Interviewer: A tryptophan at the very end of the chain forms part of the site on our target, a colicin immunity protein.

The target is: MKFDLQRRYESADDFFALEGSIVMKLSAGAAIEICERAAEQGLVVSRVEGGIWHFPGFEARLDCIWDGADPPVDSTAANQNNLAAADFIRAESNVHDVFVVTAPHMTGW

The starting minibinder is: NERKERREEFVRLANEADRLLVQLQRIGDPNDPEFKRLYKQATDVLNEMESIVLESPKDGVMKGRYLAQKEFLESQ

Here is the predicted structure of the unmutated complex.
């Protein structure tokens, strides 16, 4: 299924169902929920990149990049890591309104 | 320091690639002269991204981004 590159996705369920890691541009609300649910989906958030939404494109900002753990990690470590990613997005959402979440399986790329 | 500079350059290139891919998707017709022009530009940007990925082989996020955008371009 092709992603709509002109779309800012607002559903965490769409991210998990469509395997949106790396490719999906997300609203802050969706990105936060994704990070909070990622460990139960077997994922670790390795990077969050935020920016400014300029339909039909997006401007990624160098001052809105969060680096997380790289797999392999266990589920406890993944959950702690992923909640920190959610906190980062929460703090950044006053200025940045689009996010890309890179979330490999916690067992490996 | 050099790793930070490579990451920053990669982010700029990935943003440029995204803008080009958005335009390609909007046009949709590979026979359109503007599509062909933008396809060439996107290819050039992705080649620059590849050079950075090869210099940073341990960065799985950077490699993943490059491969995803490359695959999207090649599917056009």
């Amino acid at each position: 299924m092709k992603f709509d590159l002109q779309r800012r996705y607002e559903s965490a369920d769409d991210f998990f169902a469509l395997e949106g890691s790396i490719v999906m541009k997300l609203s802050a609300g969706a990105a936060i929920e994704i990070c909070e649910r990622a460990a139960e989906q077997g994922l670790v958030v390795s990077r969050v990149e935020g920016g400014i939404w300029h339909f039909p494109g997006f401007e990624a900002r160098l001052d809105c990049i969060w680096d997380g753990a790289d797999p392999p990690v266990d589920s406890t470590a993944a959950n702690q890591n992923n909640l920190a990613a959610a906190d980062f997005i929460r703090a950044e959402s006053n200025v940045h309104d689009v996010f890309v979440v890179t979330a490999p399986h916690m067992t490996g790329w | 320091n050099e790793r930070k500079e490579r990451r920053e350059e990669f982010v700029r290139l990935a943003n440029e690639a995204d803008r080009l891919l958005v335009q390609l998707q909007r046009i949709g017709d590979p026979n359109d002269p503007e599509f062909k022009r933008l396809y060439k530009q996107a290819t050039d940007v992705l080649n620059e991204m590849e050079s950075i990925v090869l210099e940073s082989p341990k960065d799985g996020v950077m490699k993943g981004r490059y491969l995803a955008q490359k695959e999207f371009l090649e599917s056009q």

Designer: All structures and outcomes here are computed predictions, untested by experiment.

Interviewer: Binder R26, in helix 1, rests against target Q6 and P56. Can R26A be regarded as beneficial?

Designer: No, it is predicted to be inconsequential, so the starting design stays. Alanine only grazes target Q6, suggesting the arginine's contacts add little.

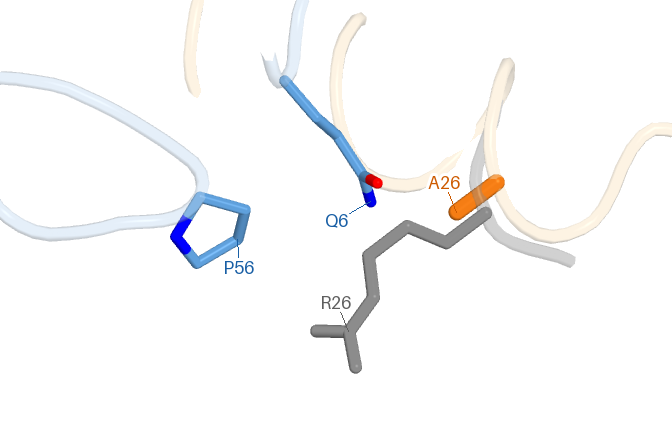
R26A beside target Q6 and P56, with the old side chain gray, the new one orange and target residues blue. These views use one predicted model apiece and draw its polar contacts as dashes; the text follows the consensus of the predictions, so the two can differ.

Interviewer: Binder E8 lies against target L62, while Q69, in binder helix 3, has no lasting contact. How would you characterise E8K with Q69M?

Designer: Favourable: predicted binding improves, and both carry forward. K8 still meets target L62, and M69 stays unengaged. Binder V11 now reaches target A60, binder N15 meets target E59, and binder R65 hydrogen-bonds to target I22's backbone. Neither mutation can be credited alone.

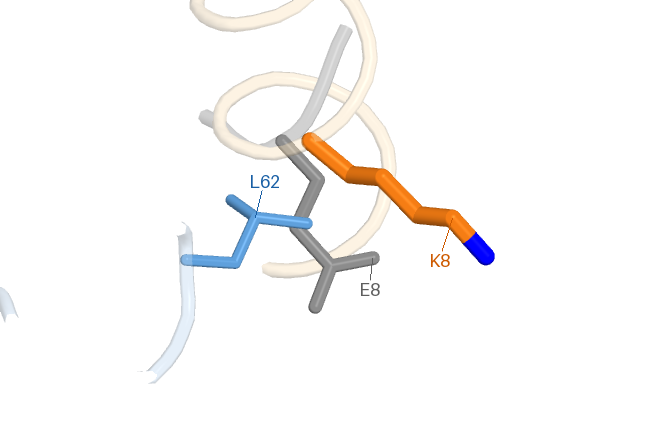
E8K beside target L62.

Interviewer: Binder A68, in helix 3, brushes target I22 and V23. Verdict on A68G?

Designer: Strongly detrimental in the prediction, with no reliable bound arrangement. Glycine may loosen the helix and remove a small, well-fitted hydrophobic contact.

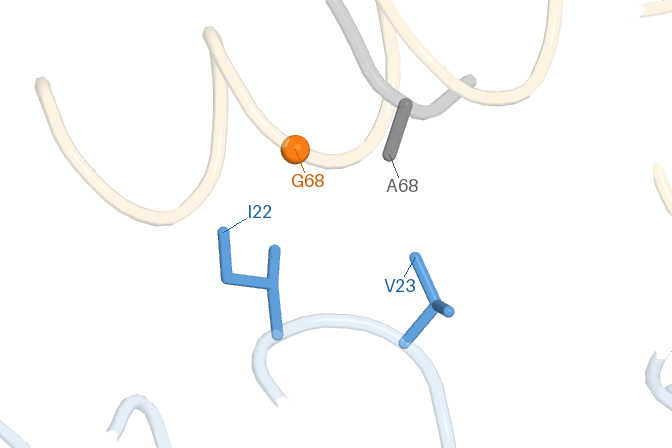
A68G beside target I22 and V23.

Interviewer: Quick check on A68L, at that same lightly touching alanine: gain, loss, or wash?

Designer: A large predicted loss. Leucine presses against target I22 and V23, but binder V11 loses target A60, and binder R65 loses its backbone hydrogen bond. The space seems to suit a methyl group, with more bulk displacing the binder.

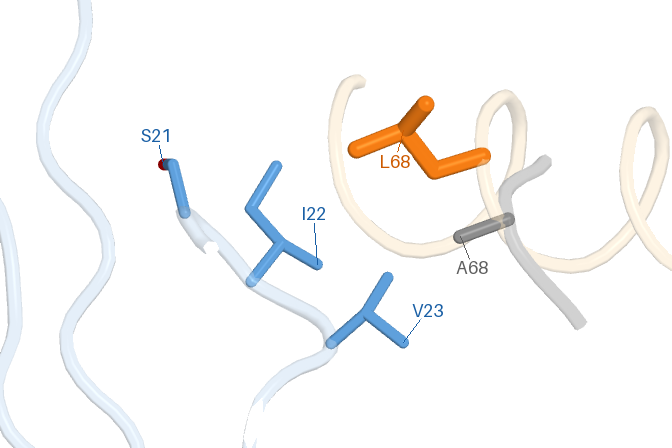
A68L beside target S21, I22 and V23.

Interviewer: Binder V11, in helix 1, sits against target A60 and L62. Which way does V11Y shift affinity?

Designer: Neither way: predicted affinity is about unchanged, so valine stays. Tyrosine hydrogen-bonds to target R47 and E49 and contacts E49, L62 and I65. However, binder R7 loses target I65 and binder N15 loses target E59, perhaps cancelling the benefit.

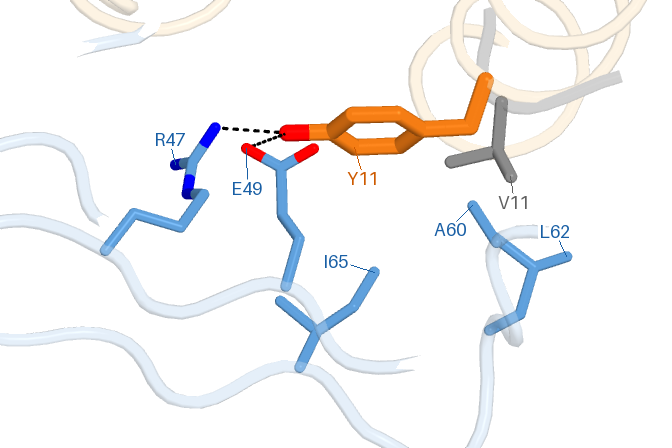
V11Y among target R47, E49, A60, L62 and I65.

Interviewer: Binder Q25 hydrogen-bonds to the backbone of target F3 and L5 and leans on L5, while binder R26 hydrogen-bonds to target Q6. Is Q25K with R26Q beneficial?

Designer: No, the pair is predicted to be highly detrimental. K25 holds no stable contact, and Q26 merely skims target Q6 and P56. Since R26A is tolerated, losing the glutamine's backbone bonds is the likelier cause, though this mutant doesn't isolate it.

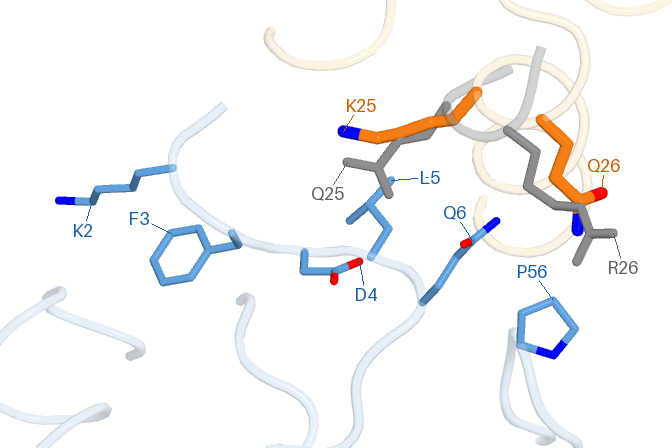
Q25K and R26Q near target F3, L5, Q6 and P56.

Interviewer: Binder R65, in helix 3, lies along target I22, bonds to its backbone and forms a salt bridge with target E49. Characterise the effect of R65Y.

Designer: Unfavourable: modelled binding suffers greatly, and no dependable placement emerges. Tyrosine lacks the positive charge, and its rigid ring probably fits poorly where the flexible arginine lies.

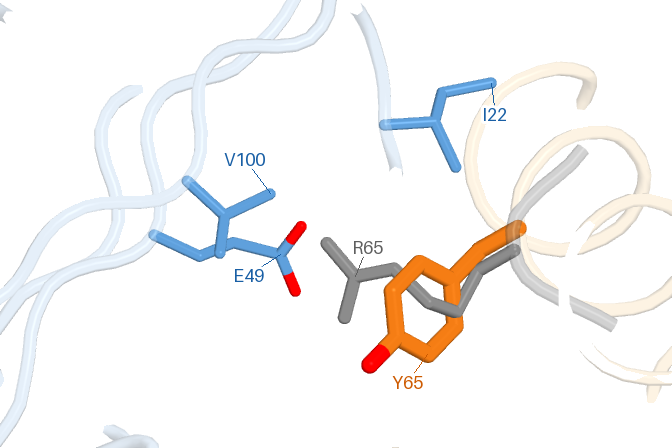
R65Y overlaid on the earlier design's pose, near target I22, E49 and V100.

Interviewer: Binder G60, early in helix 3, hardly reaches the target's terminal tryptophan, W109. Verdict on G60K?

Designer: Beneficial, by prediction, and it joins the best design so far. Lysine lies against target W109, plausibly using its hydrocarbon stem to cover the ring.

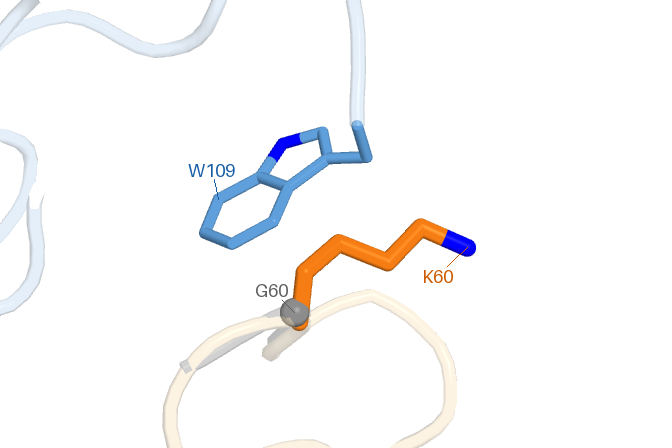
G60K beside target W109.

Interviewer: In this new background, binder A68 still grazes target I22 and V23. Is A68G a gain, loss, or wash?

Designer: Again a large predicted loss, with the binder's position uncertain. The added tryptophan contact apparently cannot compensate.

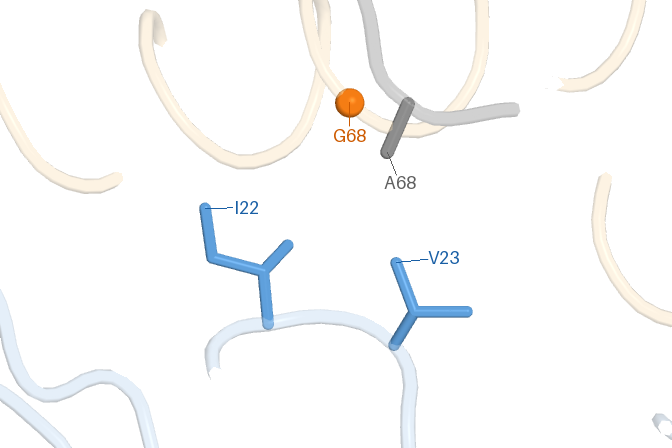
A68G next to target I22 and V23.

Interviewer: Binder R65 here contacts target I22 and bonds to its backbone. Which way does R65Y move affinity now?

Designer: Sharply downward, in the prediction, again without a trustworthy pose. Arginine shows no steady salt bridge in this background, so its shape and hydrogen bonding probably matter beyond its charge.

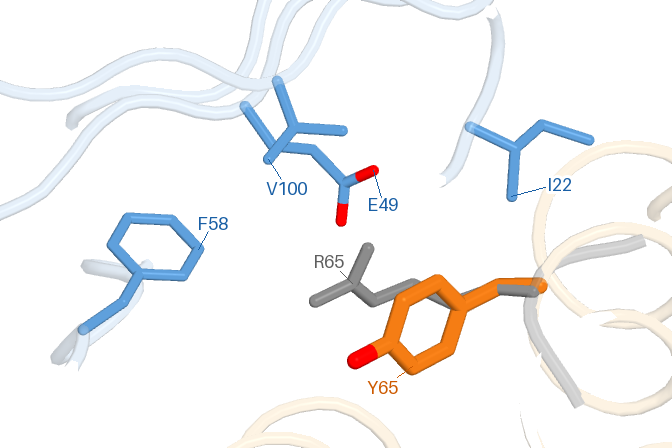
R65Y overlaid on the earlier design's pose, near target I22, E49, F58 and V100.

Interviewer: Binder N15, in helix 1, touches target E59 and A60 and hydrogen-bonds to the A60 backbone. Does N15S help?

Designer: No, it is predicted to be detrimental. Serine only brushes target F58 and A60, and binder V11 loses target A60. Serine is probably too short to keep the bond.

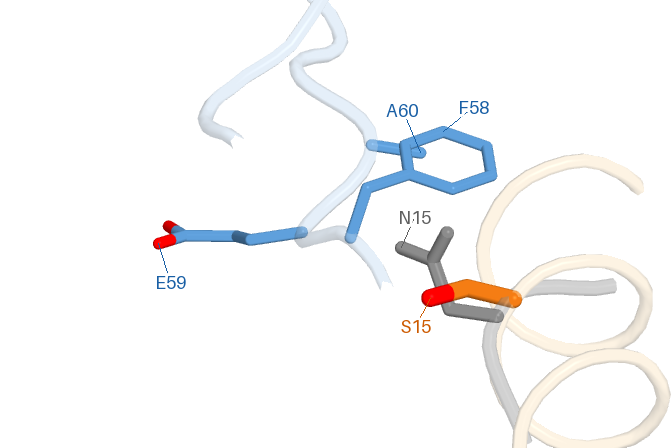
N15S beside target F58, E59 and A60.

Interviewer: And how would you characterise N15F, replacing that same backbone-bonded asparagine?

Designer: Very unfavourable: computed binding suffers badly. Phenylalanine settles against target F58 and A60 but cannot form the hydrogen bond, and packing seems a poor substitute.

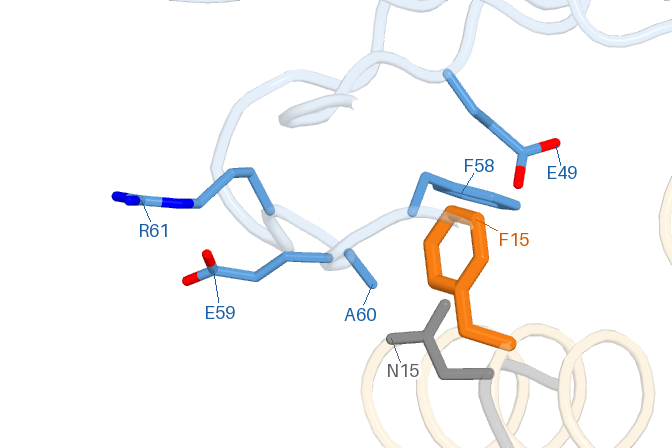
N15F among target E49, F58, E59, A60 and R61.

Interviewer: Binder K8 rests on target L62, and binder M62, in helix 3, just reaches target R47. Verdict on K8E with M62K?

Designer: Detrimental, as modelled. E8 keeps the leucine contact, while K62 finds no steady partner. Lysine may be repelled by target R47, or the reversal at position 8 may cost something; the contacts don't settle it.

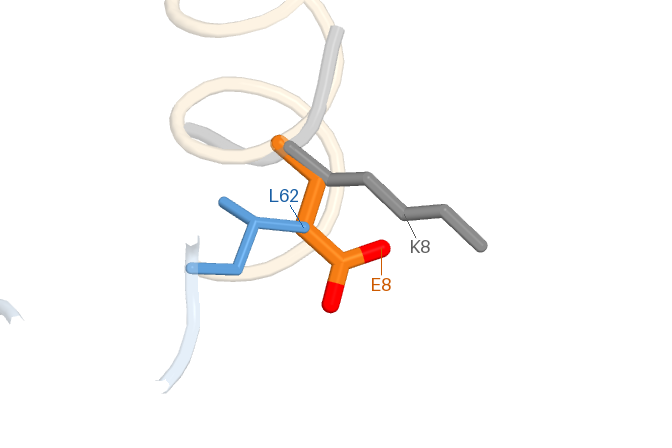
K8E beside target L62.

Interviewer: Binder K60 lies on target W109. Quick check on K60L: gain, loss, or wash?

Designer: A predicted wash, so lysine stays. Leucine covers the same tryptophan, suggesting that nonpolar contact, or simply replacing glycine in a helix, matters more than charge.

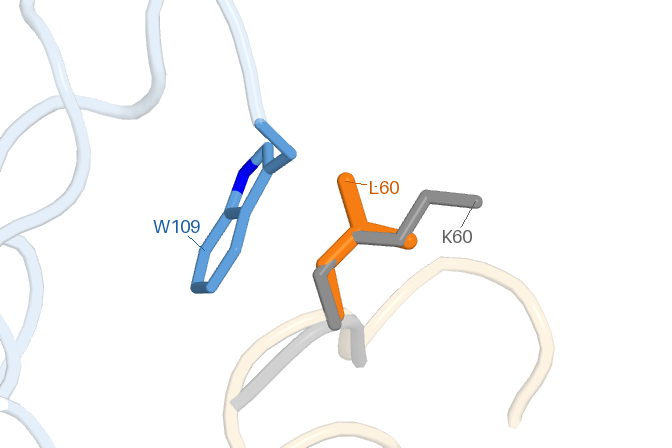
K60L beside target W109.

Interviewer: Back at binder N15, with its hold on target E59 and A60, which way does N15I shift affinity?

Designer: Downward: expected affinity drops steeply. Isoleucine touches target A60 without the hydrogen bond, and binder R7, K8 and V11 lose target I65, L62 and A60, respectively. Together with serine and phenylalanine, this suggests the asparagine's amide positions helix 1.

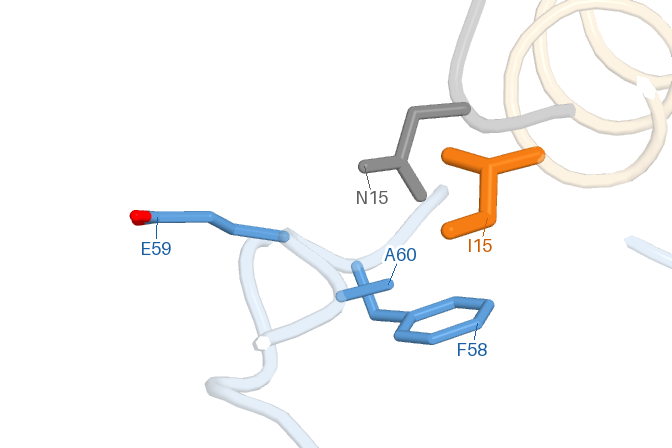
N15I beside target F58, E59 and A60.

Interviewer: Binder G64, in helix 3, makes faint contact with target I22. Can G64A be regarded as beneficial?

Designer: Yes, it is predicted to be beneficial, and it is kept. Alanine nestles against target I22 and W109, and binder V61 picks up target S46. The methyl group likely fills a gap and may steady the helix.

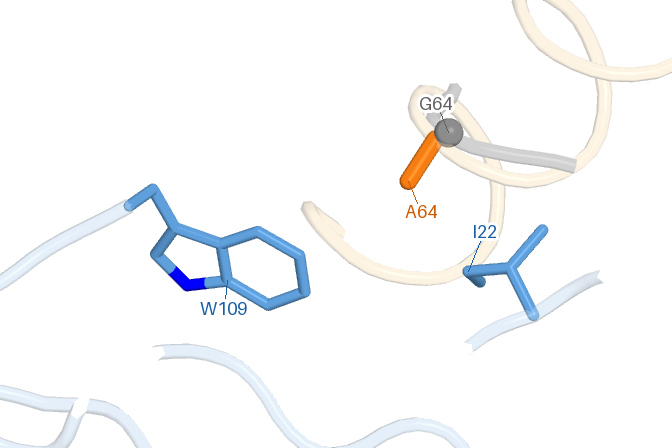
G64A beside target I22 and W109.

Interviewer: Which design is best overall?

Designer: The one carrying E8K, G60K, G64A and Q69M. Its predicted binding is far better than the starting design's, and its interface is confidently modelled.

Its sequence is: NERKERRKEFVRLANEADRLLVQLQRIGDPNDPEFKRLYKQATDVLNEMESIVLESPKDKVMKARYLAMKEFLESQ

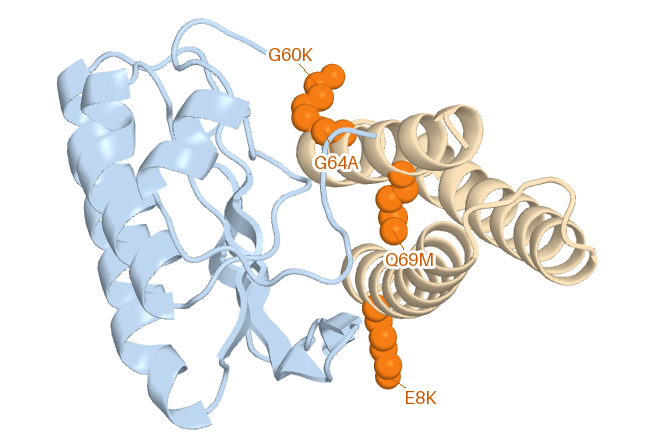
The final complex, with the target pale blue, the binder pale orange and side chains changed from the start as orange spheres.

Interviewer: So what does this target want from a binder?

Designer: On helix 1, the predictions favour amides that reach the target's backbone: N15 for target A60, and probably Q25 for target F3 and L5. On helix 3, they favour R65 beside target I22 and E49, alanines at 64 and 68 near target I22, and lysine or leucine at 60 against target W109.

Binder R7, D18 and D59 form modelled salt bridges with target D67, K25 and R47, respectively, and binder V22, V61 and F72 add hydrophobic packing, though no mutant tests these. Binder position 26 tolerates alanine, and 11 tolerates tyrosine.

The predictions argue against glycine at binder positions 60, 64 and 68, bulk at 68, tyrosine at 65, and trading the amide at 15 for something shorter or greasier.